Reworking a minibinder against a Streptomyces tetratricopeptide repeat protein

The target, a tetratricopeptide repeat protein from Streptomyces or one domain of it: MAEIYRANDQPDLAVPLYEANLAHWQQTLGDHPNVLSTQLTLAETHQEAGAHQKALAVYRVALDRIEPTLGPENPLVTQIRARIDAAEHAASRSDR

The starting minibinder, 91 residues long: SLKRQIESMLLRIWLFLEMLKRYNPDDPEIQKELEELEEEAERAEKNEGSENGVEDLKKLVKKIRKFADRVPGDEDAREFFERHANAFLAN

Co-folded model of the target and the binder:
Amino acid sequence: MAEIYRANDQPDLAVPLYEANLAHWQQTLGDHPNVLSTQLTLAETHQEAGAHQKALAVYRVALDRIEPTLGPENPLVTQIRARIDAAEHAASRSDR
Amino acid sequence: SLKRQIESMLLRIWLFLEMLKRYNPDDPEIQKELEELEEEAERAEKNEGSENGVEDLKKLVKKIRKFADRVPGDEDAREFFERHANAFLAN
């Protein structure tokens, strides 16, 4: 469902569907990689919608969960940090 | 953009490889193959701006799919990876 909205350039409609899925999975799965995958998809969808501050919030939650477990040098951690940096730059231009 | 698609697929590769490592902690042959796939992912990341970067990443995605078919893994994580892989390979 949500993937269809993203494919049709309607990320704003996909966001609430991913948010509902994430809330459900966090309660049932915790630190499972599928929770992280959904978090990253939600953050990417927010960026497609131009909601860079919301994307930042989601990326930061994901980073806080995985960095203590995997360490700061883990490639997944460094990739998420790069995503945060890019979103911060985008948010700065949008909030001006 | 193409760069964002490549970076998204690489992130999903890193996530899936981490899941497979956690699912197979006591199998040294699987761990060695996963380390080799991680090295390929690092090379793909460094080469993402090249003319062949997309095709090299598509080859890596297909290689990971074949590897995942031969090793134990979480069925839900496998399904999430497959959806992202199918979307990427269709482009």

The site was mostly helical. The target offered nonpolar surface at Pro33, Leu36, Leu40 and Leu76, polar groups at Asn34, Ser37, Thr41 and Gln79, and charges at Glu3, Arg6, Glu44 and Arg83. The binder met it mainly with its first helix, helped by its fourth. All structures and binding changes here were computed, not measured. Each design was made from the best one so far, the incumbent, and compared with it.

The first design had aspartate in place of Glu45, a second-helix residue that hydrogen-bonded to target Gln79. The thing to know about this substitution is that it left the predicted interaction about the same. The shorter acid only grazed Gln79, suggesting that the hydrogen bond was worth little. Glu45 stayed.

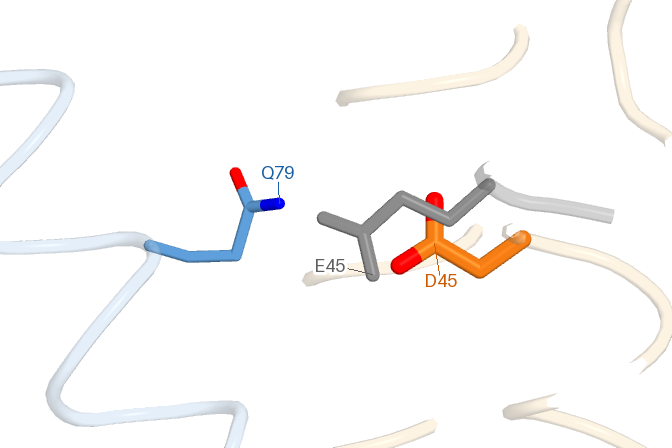
Aspartate in place of Glu45 beside target Gln79, with the old side chain gray, the new one orange and the target blue. Throughout, dashed lines are the polar contacts of just the one model drawn; the description keeps to bonds found in a majority of the models.

Next came threonine in place of Ala77, which sat on the fourth helix and brushed target Asn34. The binder bearing it performed like the incumbent in the predictions and was set aside. Threonine hydrogen-bonded to Asn34, but such a bond may only repay the cost of taking both partners away from water.

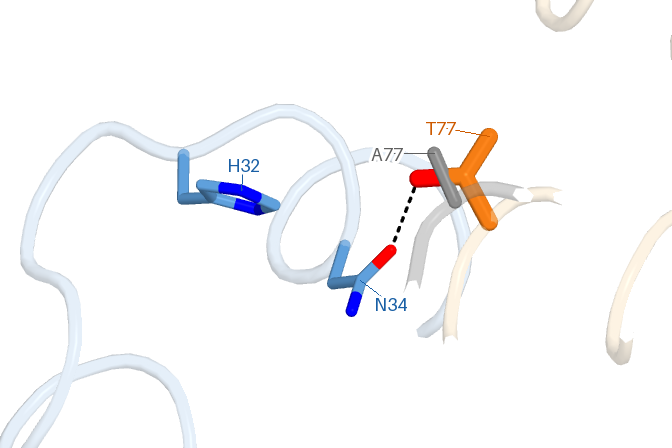
Threonine in place of Ala77, with target His32 and Asn34.

Lysine in place of Ala77 put a long, charged side chain at the same spot beside target Asn34. On a quick pass, it seemed neutral for predicted binding. The lysine found no lasting partner. Elsewhere, binder Arg12 and Glu79 gained hydrogen bonds to target Ser37, while binder Leu11 lost touch with target Gln79. These shifts brought no net benefit, and alanine stayed.

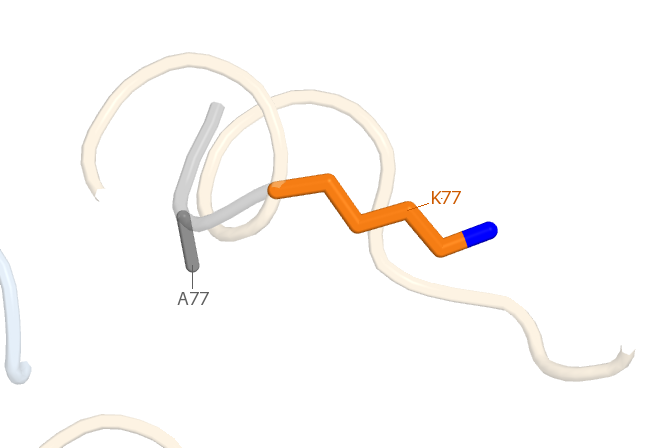
Lysine in place of Ala77, with the old binder laid onto the new pose and no target residue near enough to draw.

Methionine in place of Leu11 changed a first-helix residue nestled among target Leu40, Leu76, Gln79 and Arg83. The calculations indicated that this was neutral toward complex formation. Methionine kept all those neighbors except Leu76, so a flexible hydrophobic chain of similar size could apparently do the same job. Leucine was retained.

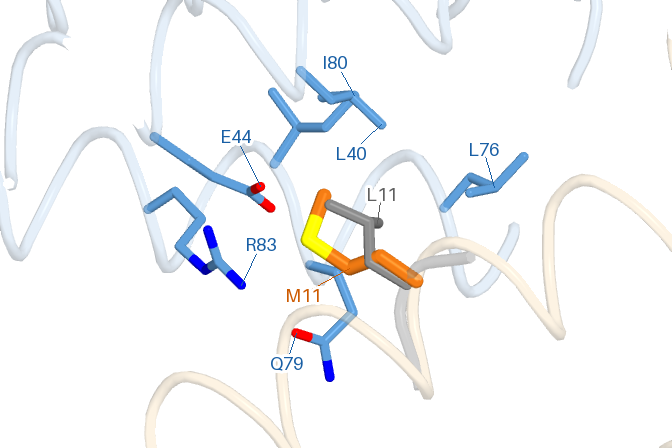
Methionine in place of Leu11, among target Leu40, Leu76, Gln79 and Arg83.

One helical turn away, asparagine went in place of Glu7, which had a backbone hydrogen bond with target Arg83. When it was introduced, predicted binding held steady. The bond survived, as one might expect of a contact involving the main chain, and the incumbent stood.

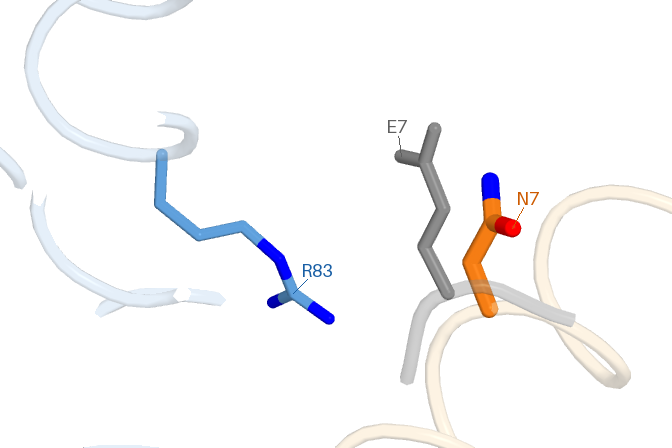
Asparagine in place of Glu7, beside target Arg83.

Glutamine in place of Glu7 kept the side chain's length next to target Arg83 but removed its charge. So, this variant versus the incumbent: they were predicted to bind about the same. The backbone bond persisted, although binder Leu11 lost contact with target Gln79. The negative charge seemed dispensable despite the nearby arginine. Nothing was carried forward.

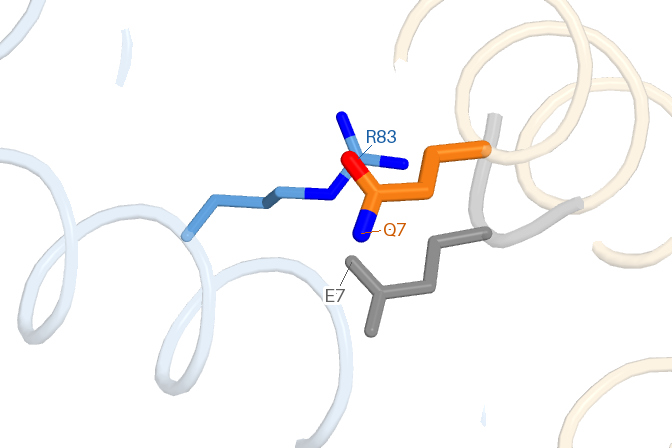
Glutamine in place of Glu7, beside target Arg83.

The following design had isoleucine in place of Arg12, a first-helix residue that hydrogen-bonded to target Thr41 and formed a salt bridge with target Glu44. The thing to know here is that the predicted interaction weakened. The binder could no longer be placed reliably, so its new contacts were unknown. Isoleucine cannot make either polar interaction, a plausible reason for the loss, and it was dropped.

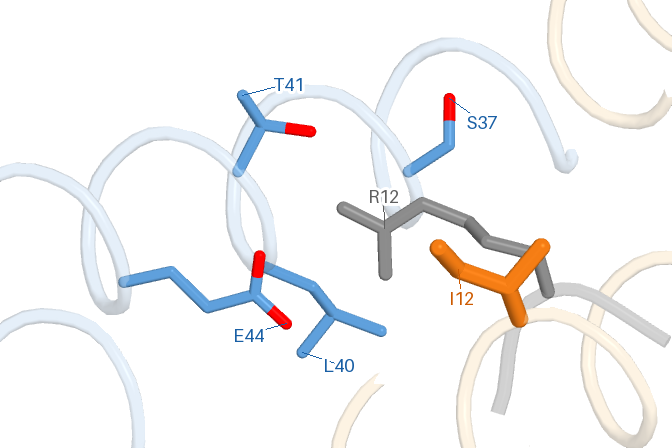
Isoleucine in place of Arg12, with target Ser37, Leu40, Thr41 and Glu44.

Near the start of the first helix, lysine went in place of Arg4, which only skimmed target Gln47 and Glu48. This binder was predicted to perform like the incumbent and was not kept. Lysine made no consistent contact, and there had probably been little to lose.

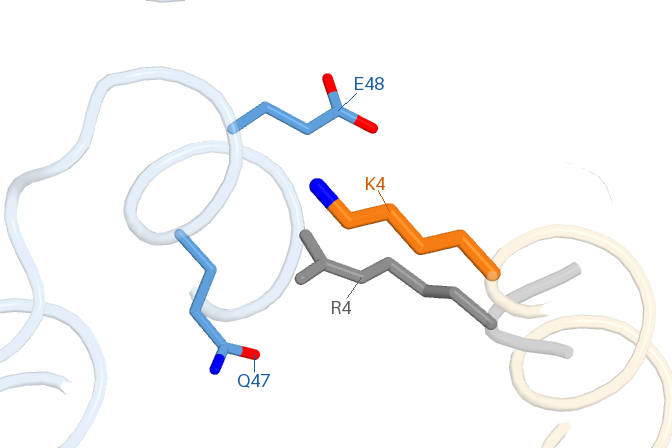
Lysine in place of Arg4, with target Gln47 and Glu48.

Glutamate in place of Leu11 put an acid where leucine had rested against target Leu40, Leu76, Gln79 and Arg83. In brief, it seemed to hurt predicted binding, and leucine stayed. No trustworthy arrangement of the complex emerged. Burying a charge between the target's leucines likely cost more than any pairing with Arg83 could return.

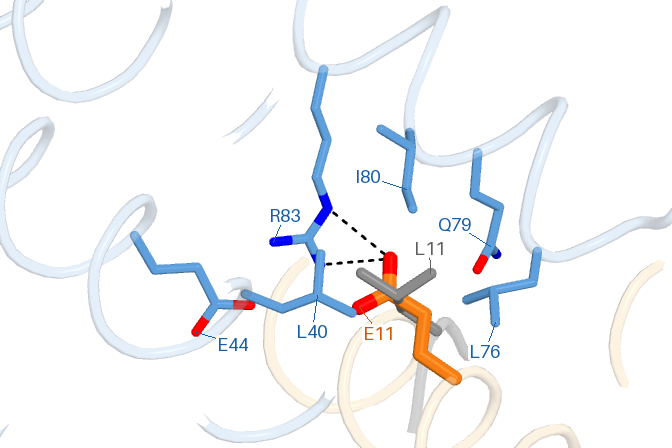
Glutamate in place of Leu11, among target Leu40, Glu44, Leu76 and Arg83.

Three first-helix substitutions then came together: lysine in place of Leu15, valine in place of Glu18 and glutamate in place of Arg22. Leu15 had lain against target Leu36, Ser37 and Leu76, Glu18 had met target Leu70, and Arg22 had grazed target Asp31, Thr69 and Leu70. The calculations indicated that the set disfavored complex formation, so it was discarded. The binder's position became uncertain. A charge in Leu15's largely nonpolar surroundings was a natural suspect, but it was never tested alone.

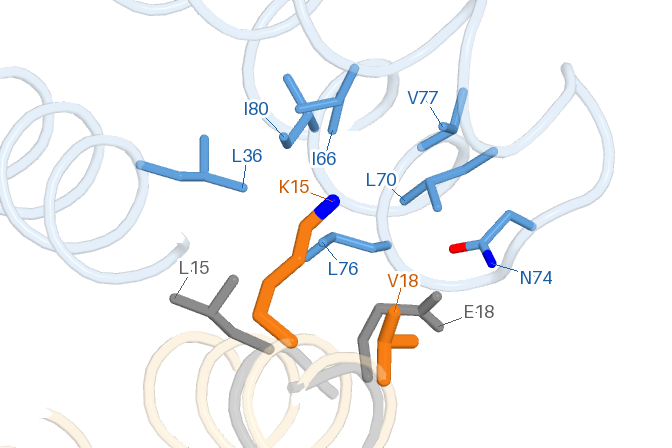
Lysine in place of Leu15 and valine in place of Glu18, laid onto the earlier pose near target Leu36, Leu70 and Leu76.

Leucine in place of Glu7 made the position with the backbone bond to target Arg83 nonpolar. With it introduced, modelled binding was steady and the incumbent remained. The bond gave way to a glancing contact, binder Asp74 settled against target His32, and binder Leu11 lost target Leu76. Even the backbone bond now looked optional.

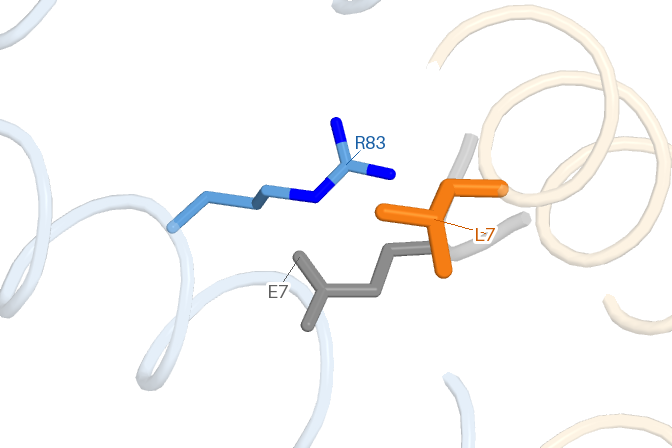
Leucine in place of Glu7, beside target Arg83.

Valine in place of Ala77 revisited the small residue that brushed target Asn34. Set against the incumbent, this variant was predicted to bind tighter, and it took over. Valine rested on target Pro33. Binder Ser8 gained a hydrogen bond to target Arg6, and binder Arg12 pressed against target Thr41 while nearing the like charge of Arg6; binder Leu11 lost target Leu76. Since threonine has nearly the same shape and had not helped, nor had lysine, the likely advantage was a compact, wholly nonpolar group meeting the proline ring.

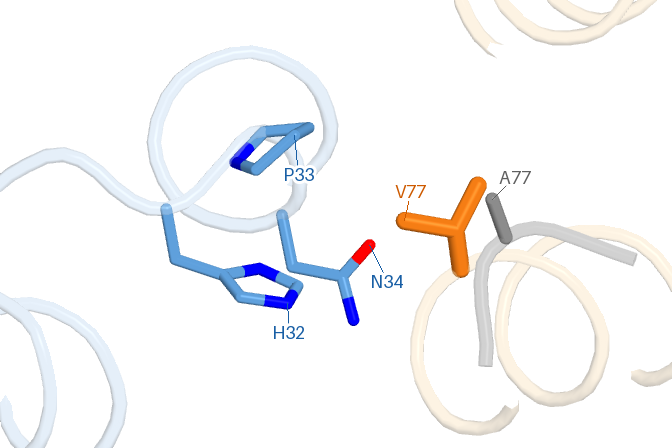
Valine in place of Ala77, with target His32, Pro33 and Asn34.

On that background, histidine went in place of Arg12, which bonded to target Thr41 and Glu44 but lay close to target Arg6. The binder bearing histidine outperformed the incumbent in the predictions and replaced it. It kept the hydrogen bond to Thr41 while shedding both the salt bridge and the close approach of positive charges. Binder Leu15 reached target Leu40, and binder Arg4 paired with target Glu48, though it too neared Arg6. A mostly neutral histidine probably eased repulsion while preserving hydrogen bonding that isoleucine could not supply.

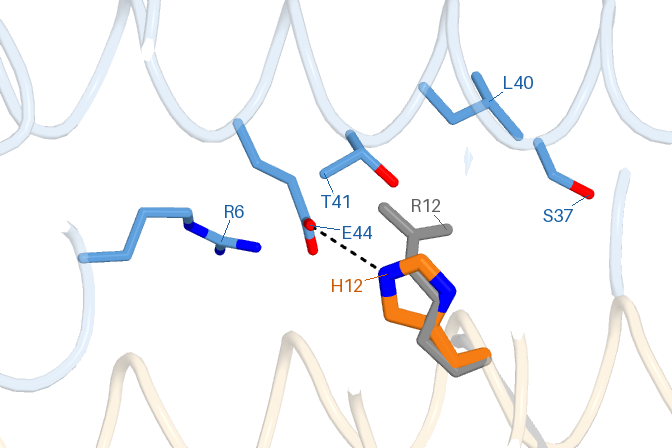
Histidine in place of Arg12, with target Arg6, Leu40, Thr41 and Glu44.

Glutamate in place of Asp74 lengthened a loop residue that hydrogen-bonded to target His32. The quick read was no real change in predicted binding. Glutamate only skimmed His32, and binder Arg4 lost both its salt bridge to target Glu48 and its proximity to target Arg6. The loop's hydrogen bond seemed to matter little, and aspartate stayed.

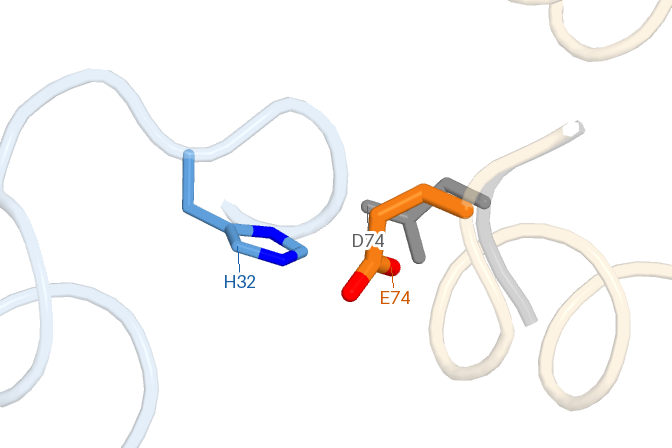
Glutamate in place of Asp74, beside target His32.

Another design combined isoleucine in place of Leu11, glutamine in place of Glu38 and tyrosine in place of His84. Leu11 then touched target Leu40, Glu44 and Arg83, Glu38 on the second helix had no regular target partner, and His84 on the fourth lay against target Glu3 and Thr41. The calculations indicated that the combination strongly disfavored complex formation, and it was dropped. No dependable structure was available to explain why. Isoleucine's branching near the backbone or tyrosine's bulk might have spoiled the fit, but their effects could not be separated.

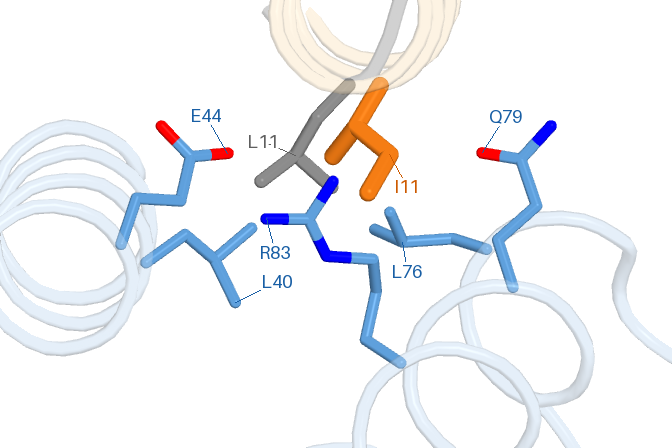
Isoleucine in place of Leu11, among target Leu40, Glu44, Leu76 and Arg83.

Then came glutamine in place of Met19, arginine in place of Gly49 and leucine in place of His84. Met19 on the first helix had touched target Pro33, Gly49 sat in a loop without lasting target contact, and His84 met target Glu3 and Thr41. Introducing all three gave tighter predicted binding and a new incumbent.

Gln19 kept the Pro33 contact and added a hydrogen bond to target Ser37, Leu84 lay against Thr41, and Arg49 found no target partner. Binder His12 and Phe80 gained contact with target Leu40 and Thr41, respectively, while binder Arg4 lost its charged neighbors and binder Leu11 left target Glu44. The new bond and nonpolar cover around Thr41 could both have helped, but no single substitution could claim the credit.

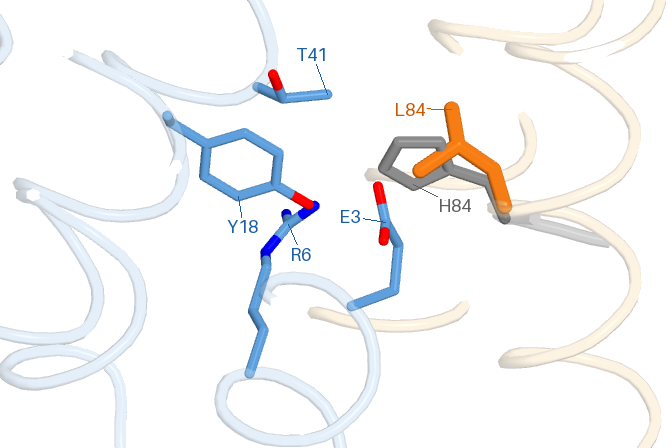
Leucine in place of His84, with target Glu3, Arg6, Tyr18 and Thr41.

The next design put tyrosine in place of each of Ser8, Leu11 and Arg22 on the first helix. Ser8 had hydrogen-bonded to target Arg6 and Glu44, Leu11 sat among target Leu40, Leu76, Gln79 and Arg83, and Arg22 grazed target Thr69 and Leu70. Versus the incumbent, the variant was predicted to bind far more weakly, and it was discarded. It had no well-defined placement. Large rings at the close-fitting positions 8 and 11 may have held the helix off the target, though neither was tried alone.

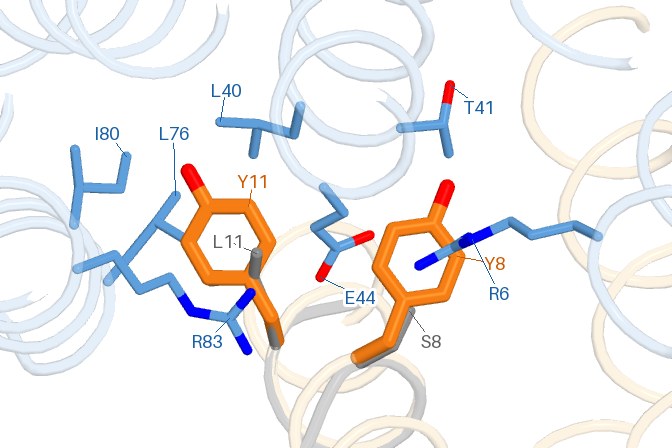
Tyrosine in place of Ser8 and Leu11, laid onto the earlier pose near target Arg6, Leu40, Glu44 and Leu76.

Phenylalanine went in place of the binder's own Arg83, a fourth-helix residue that lay along target Glu3 and formed a salt bridge with it. The thing to know about this one is that it greatly weakened the predicted interaction. The ring still touched Glu3 but could not answer its charge. Binder Phe80 and Leu84 both lost target Thr41, although binder Gln19 gained a hydrogen bond to the backbone of target Pro33. The salt bridge probably helped seat this part of the helix, and arginine stayed.

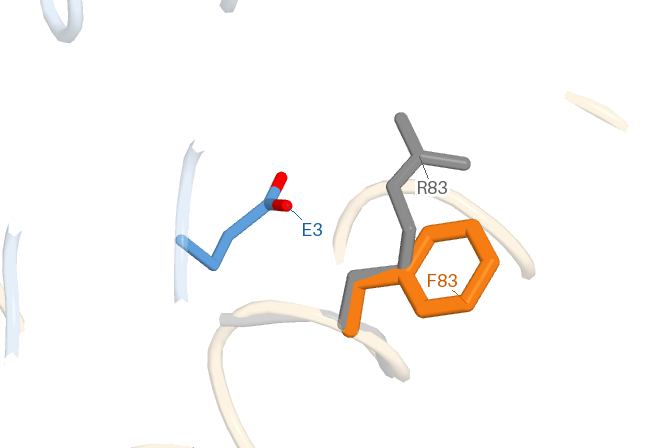
Phenylalanine in place of binder Arg83, beside target Glu3.

Alanine in place of Phe80 removed a fourth-helix ring that spanned target Asn34, Ser37, Thr38 and Thr41. The binder bearing it was predicted to perform like the incumbent, which remained. Alanine only brushed Asn34, and binder Leu84 lost Thr41. Binder His12 gained a hydrogen bond to Thr41, and binder Gln19 switched its bond from Ser37 to the backbone of target Pro33. The contacts did not readily explain why losing so much cost so little.

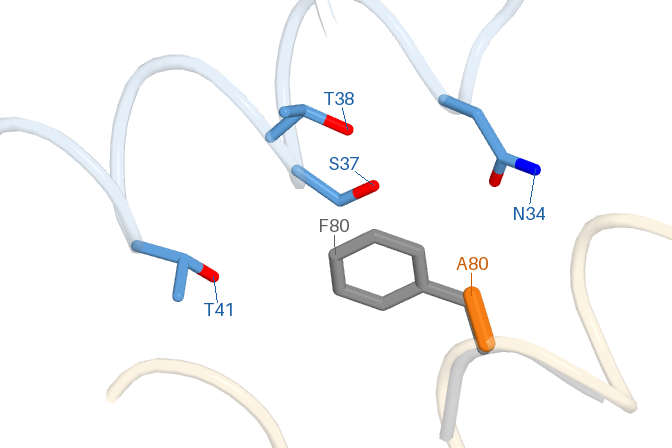
Alanine in place of Phe80, with target Asn34, Ser37, Thr38 and Thr41.

The best design overall carried His12, Gln19, Arg49, Val77 and Leu84. It was predicted to bind far better than the start, with a confidently modelled interface.

Its sequence: SLKRQIESMLLHIWLFLEQLKRYNPDDPEIQKELEELEEEAERAEKNERSENGVEDLKKLVKKIRKFADRVPGDEDVREFFERLANAFLAN

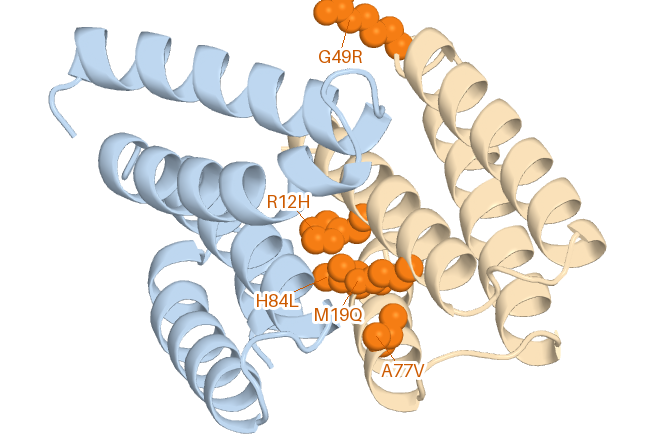
The final complex, with the target pale blue, the binder pale orange and the side chains that differ from the start as orange spheres.

Taken together, the predictions favored a first helix that laid medium-sized hydrophobic side chains against target Leu36, Leu40 and Leu76: leucine or methionine at binder position 11 and, on thinner evidence, leucine at 15. Beside them, position 12 did best with histidine, able to hydrogen-bond to target Thr41 or, as in the final model, Glu44, probably without bringing a full positive charge near target Arg6. On the fourth helix, they favored a small nonpolar valine at 77 against target Pro33 and a positively charged arginine at 83 against target Glu3. Binder Gln19 and Leu84 were favored only as a group with Arg49.

The predictions argued against an acid at binder position 11, isoleucine at 12 and phenylalanine at 83. Combined substitutions also cast suspicion on a charge at 15, isoleucine at 11 and bulky rings at 8, 11 or 84. Positions 4, 7, 45, 74 and even 80 tolerated what was tried, so a visible contact was not by itself a sign that a residue carried the interface.